A tyrosine on a helix of the target, a KTSC domain-containing protein from Gammaproteobacteria, sits among aromatic side chains and polar loops at the site where a 93-residue helical minibinder is modelled. Nothing here has been made or tested: all structures and binding effects are computed.

Target: MTEWVSVSSTAICRIGYDAESMRMYIDFKDSDPVYTFCRVPENVFREFISARSVGRYYHQYIKDRYDC

Starting binder: MLTRRHRREIRQIRRRVRPLMKTAEMKRVYRELVRGIAQARTPAQARREWLGFLTFMLLYLHDNAGDQARENARIRRLLRQYFKQVKRVLAQP

The binder's third helix lies across the site, with T55 and F56 against that tyrosine, target Y58. Its second and fourth helices add mostly polar contacts on either side. All replacements are in the binder, and the starting design is the first running best.

## Trial 1: A65G

The A65G variant is predicted to bind about as well as the running best. Neither residue at this loop position keeps a contact with the target. Binder L59 slips off target C13 at no evident cost, and the replacement is not kept.

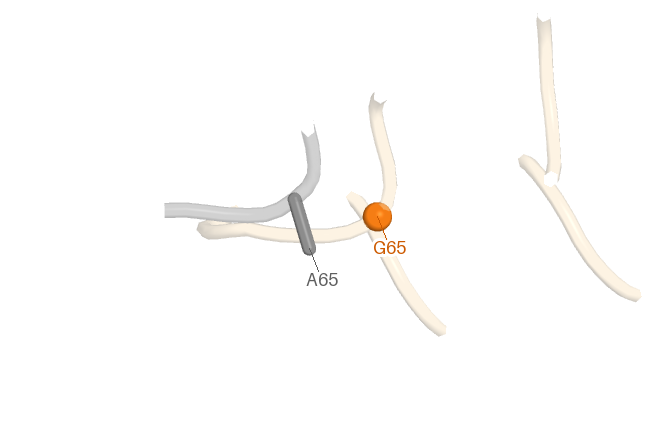
A65G, with the old side chain gray and the new one orange; target residues, blue in the close-ups, are too distant to be drawn here. Throughout, dashed lines are the polar contacts of just the one model drawn; some don't hold up in repeat predictions, and the text doesn't count them.

## Trial 2: E25H, E32V, F83H

If E25H, E32V and F83H are made, predicted binding is worse. On the second helix, E25 forms a salt bridge with target R56 and E32 hydrogen-bonds to target H59, while F83 on the fourth only grazes target D32. The variant has no reliable placement. Losing both carboxylates may be responsible, but the effects cannot be separated.

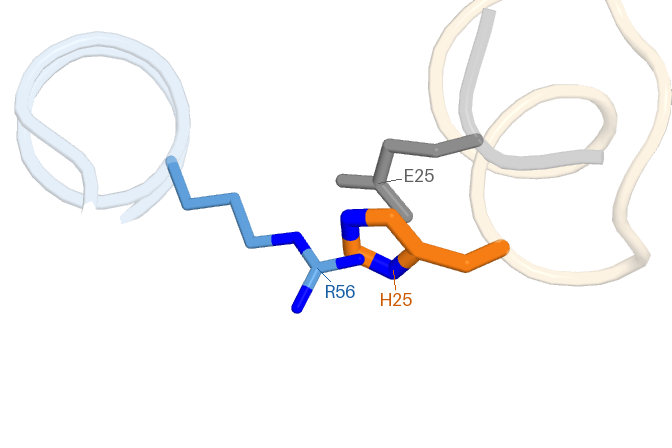
E25H near target R56, with the variant laid onto the earlier pose.

## Trial 3: E25Q, G52I, T55V

For E25Q, G52I and T55V, the model expects binding to fall. Glutamine removes the charge facing target R56, isoleucine adds bulk where glycine skims target Y58, and valine removes a hydroxyl from a residue resting on target I26, F28 and Y58. Any of these could matter, and the model cannot place the variant with confidence.

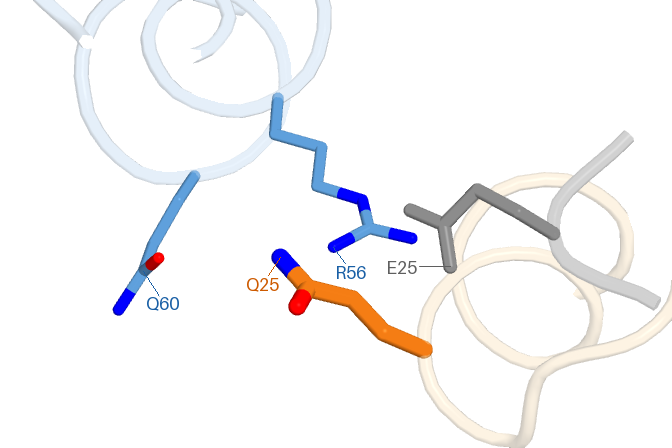
E25Q near target R56 and Q60, with the variant laid onto the earlier pose.

## Trial 4: E32M, F56Y, K87R

Once E32M, F56Y and K87R are in the sequence, predicted affinity is lower. Methionine gives up the hydrogen bond to target H59, and tyrosine adds a hydroxyl to a ring lying against target G55, Y58 and H59. Arginine preserves the charge that pairs with target D32. The pose is too uncertain to assign blame.

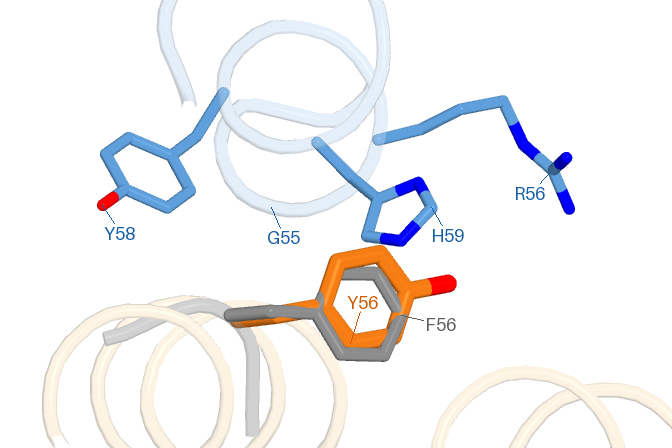
F56Y beside target G55, R56, Y58 and H59.

## Trial 5: R76M

The R76M variant comes out about level in predicted binding. On the fourth helix, arginine leans on target I12, whereas methionine scarcely reaches it. Binder L59 gains contact with target F28 and binder R80 pairs with target D32, perhaps compensating. The running best stands.

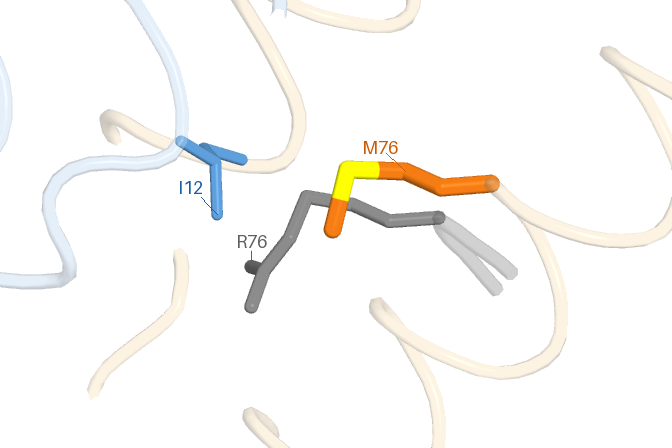
R76M beside target I12.

## Trial 6: R80P

With R80P, the binder is expected to bind about equally well. Proline loses the arginine's packing and salt bridge with target D30 and offers nothing in return. In this pose the pairing seems dispensable. The replacement is not kept.

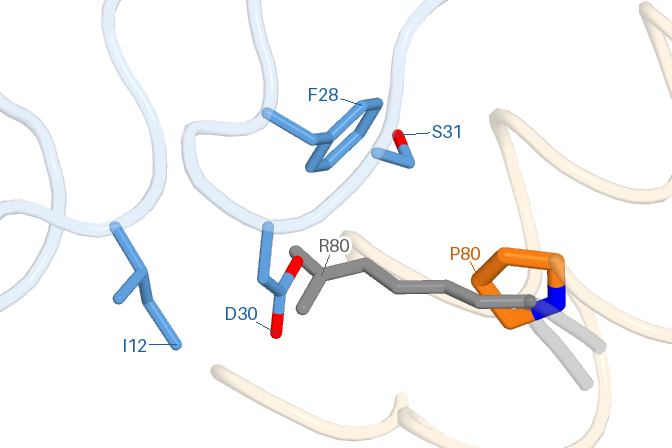
R80P near target I12, F28, D30 and S31.

## Trial 7: G36R, L59D, V86F

For G36R, L59D and V86F, the model expects binding to rise sharply. On the third helix, L59 had rested on target C13 and V54. Aspartate instead hydrogen-bonds to target S9 and T10 and to the backbone of target T10 and G55. A carboxylate suits such a cluster of hydroxyls and backbone amides, which leucine cannot satisfy.

Where glycine made no contact, binder R36 forms a salt bridge with target D64, though near the like charge of target K63. Position 86 stays off the interface. The pose also shifts: binder L51 gains target F28 and S31, binder L54 meets target D30, and some earlier packing is lost. No single replacement can take the credit, and all three enter the new running best.

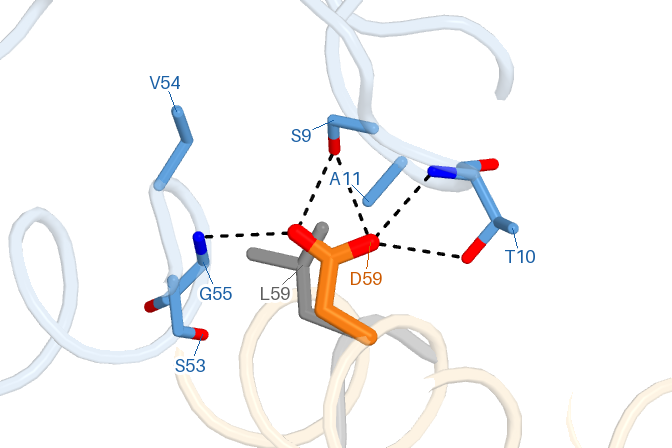
L59D among target S9, T10, A11, S53, V54 and G55, with the old binder laid onto the new pose.

## Trial 8: D59N

Once D59N is in place, predicted affinity is far lower. Asparagine is nearly the same size as aspartate but swaps a charged oxygen for a hydrogen-bond donor, and the binder no longer settles convincingly. The pocket at target S9, T10 and G55 probably needs the full carboxylate. D59 stays.

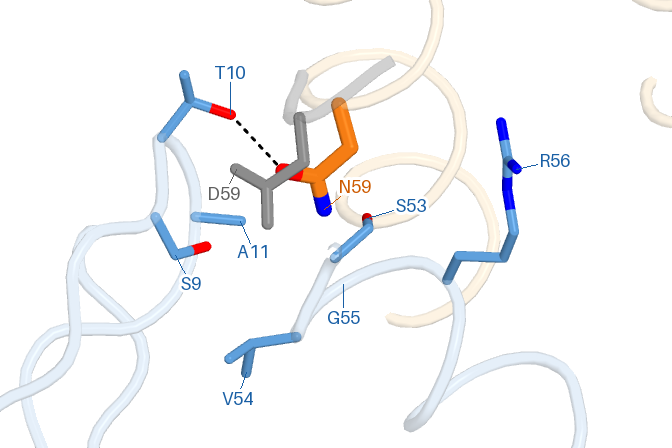
D59N near target S9, T10 and G55.

## Trial 9: G52D

The G52D variant is predicted to bind better. Glycine only brushes target Y58, H59 and K63, whereas aspartate hydrogen-bonds to Y58 and lies against both Y58 and K63. A short acid plausibly suits a tyrosine hydroxyl with a lysine nearby. Binder R48 also gains a hydrogen bond to target Y58, and binder E32 one to target H59, although binder E49 loses its salt bridge with target K63. D52 joins the running best.

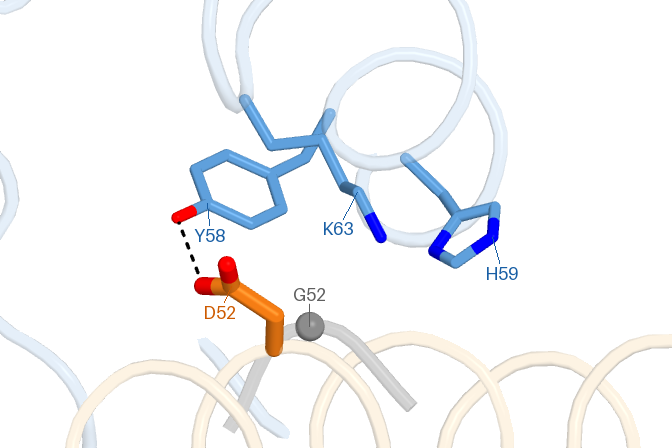
G52D beside target Y58, H59 and K63.

## Trial 10: K27R

If K27R is made, predicted binding is about the same. Neither basic side chain at this second-helix position engages the target. Binder F56 loses its contact with target R56 without apparent penalty, and the running best is unchanged.

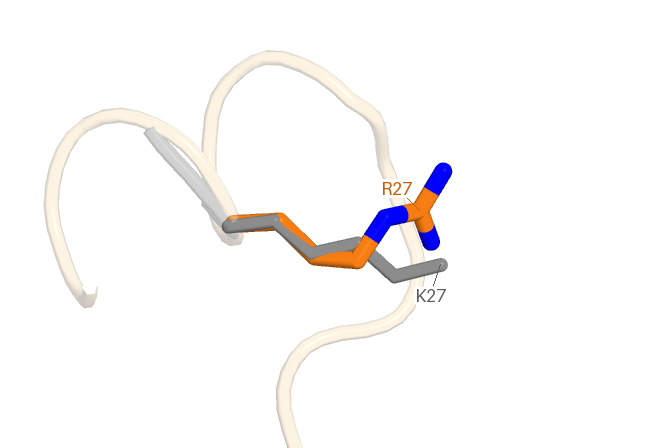
K27R, with no target residue close enough to be drawn.

## Trial 11: R36F, F56M, F83L

For R36F, F56M and F83L, the model expects binding to drop steeply. Position 36 can no longer form a salt bridge with target D64. The binder also gives up the aromatic rings resting on target R56 and H59 (F56) and on target D30 (F83). No dependable pose emerges to show which loss matters most.

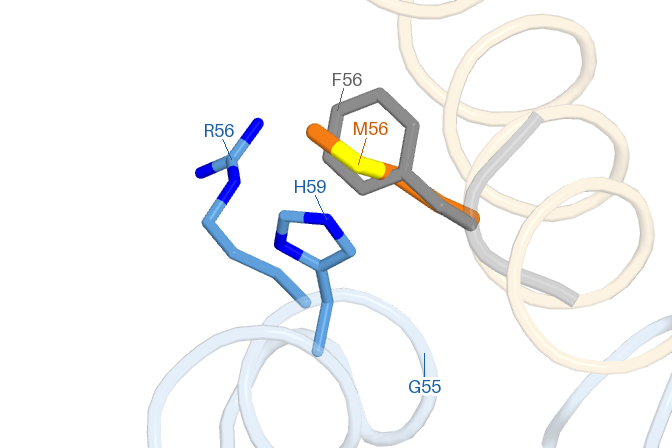
F56M near target G55, R56 and H59.

## Trial 12: E25R, R36E, L54G

With E25R, R36E and L54G in the sequence, predicted affinity is much lower. Binder R25 now faces the like charge of target R56. Binder E36 gains a salt bridge with target K63 but sits near the like charge of target D64. Glycine at 54 leaves target D30, as does binder R80, and binder E32 loses its bond to target H59. Repulsion and lost contacts together probably outweigh some new packing elsewhere.

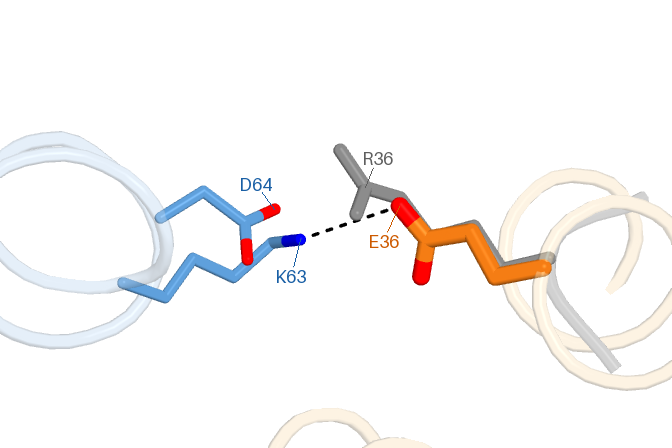
R36E beside target K63 and D64.

## Trial 13: R80Q

The R80Q variant is predicted to bind worse. In the shifted pose, arginine both forms a salt bridge with target D30 and hydrogen-bonds to the backbone of target T10. Glutamine still touches and hydrogen-bonds to D30, but lacks the charge and the link to T10. That dual role may explain why arginine matters now, when proline was tolerated earlier. R80 stays.

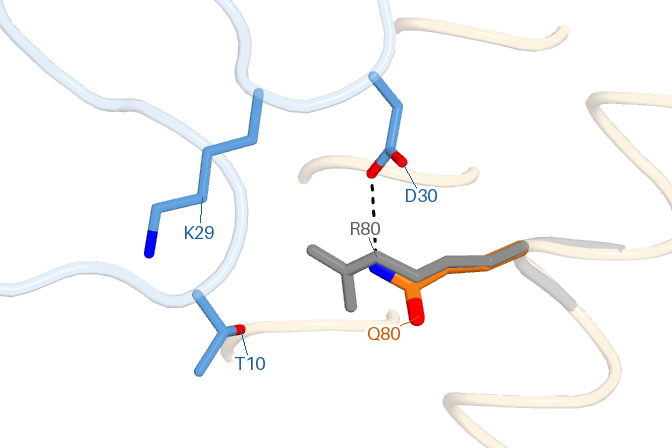
R80Q near target T10, K29 and D30.

## Trial 14: V29G, L51V, F83L

If V29G, L51V and F83L are made, the binder is expected to bind far worse. Each shrinks a hydrophobic side chain: V29 grazes target H59, L51 nestles against target F28, S31 and Y35, and F83 covers target D30. Reduced packing is a plausible cause, and glycine may loosen the second helix, but the variant's placement is unresolved.

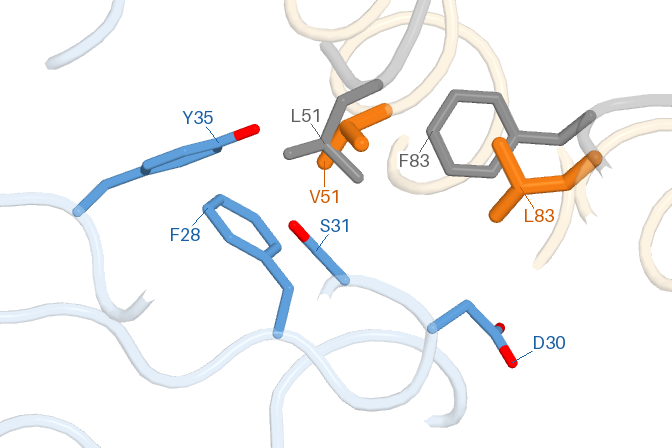
L51V and F83L near target F28, D30, S31 and Y35.

## Trial 15: M1H, V29Q, F86L

For M1H, V29Q and F86L, the model expects binding to fall. Positions 1 and 86 make no lasting target contact either way. Binder Q29 gains a hydrogen bond to target H59, but binder E32 loses its links to target H59 and K63, and binder E25 its salt bridge with target R56. The trade appears unfavorable, though it cannot be pinned on glutamine alone.

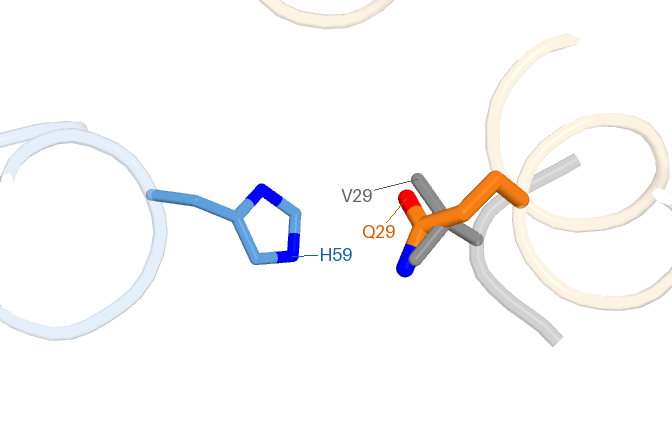
V29Q beside target H59.

## Trial 16: E32I, D59P, F83Y

Once E32I, D59P and F83Y are introduced, predicted affinity is far lower, with no trustworthy pose. Isoleucine cannot make the polar links to target H59 and K63, and tyrosine adds a hydroxyl to the ring by target D30. Proline removes the carboxylate at target S9, T10 and G55 and may kink the third helix. Given D59N, it is the likeliest cause.

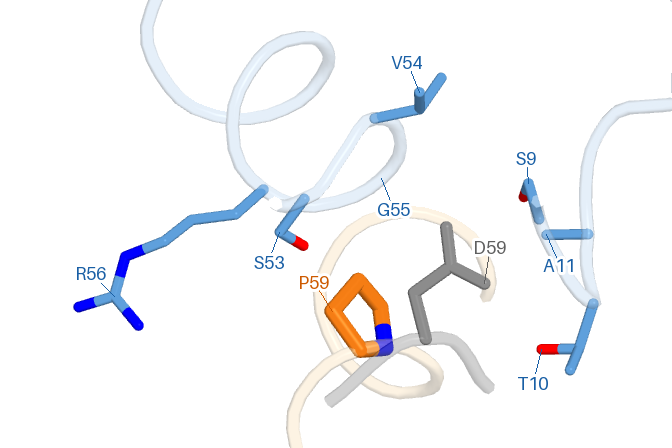
D59P near target S9, T10 and G55, with the variant laid onto the earlier pose.

## Trial 17: L2V, W50F, D52G

The variant with L2V, W50F and D52G is predicted to bind about the same. Positions 2 and 50 stay off the interface. Binder residues 52 and 48 lose their hydrogen bonds to target Y58, while binder E49 regains its salt bridge with target K63. The contacts do not explain why undoing G52D costs so little here, which tempers the case for D52. The running best stands.

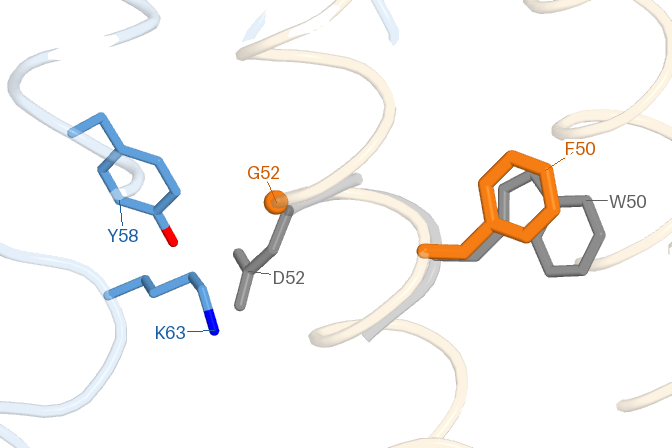
D52G and W50F, shown with target Y58 and K63.

## What the target wants

The best design overall comes from trial 9. It carries G36R, G52D, L59D and V86F, and is predicted to bind far better than the start, with a confidently modelled interface.

Final binder: MLTRRHRREIRQIRRRVRPLMKTAEMKRVYRELVRRIAQARTPAQARREWLDFLTFMLDYLHDNAGDQARENARIRRLLRQYFKQFKRVLAQP

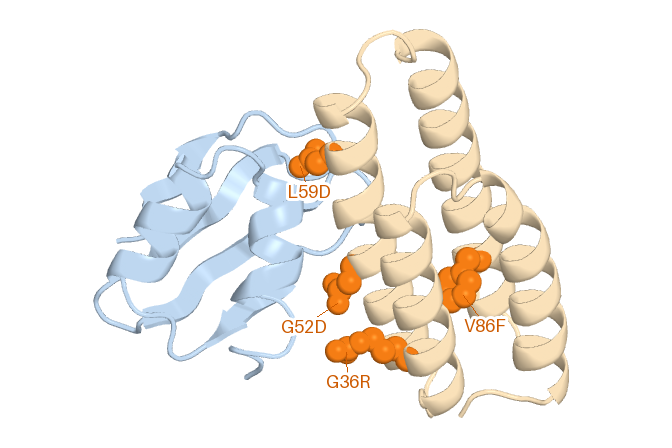
The final complex, with the target pale blue, the binder pale orange and side chains that differ from the start as orange spheres.

The predictions most clearly favor aspartate at binder position 59, facing target S9, T10 and G55. In that pose they also favor arginine at 80, linking target T10 and D30, and less firmly aspartate at 52, beside target Y58.

Evidence for the rest comes from contacts and combined replacements. It favors binder L51 and T55 against the aromatic patch around target F28, and phenylalanines at 56 and 83 against target H59 and D30, respectively. It also favors glutamates at 25 and 32 facing target R56, H59 and K63, and arginine at 36 facing target D64.

The predictions argue against neutralizing D59 or R80 in this pose, reversing the second helix's interface charges, or shrinking several packing residues together. Modest replacements away from the interface, at 27 or 65, offer no predicted gain.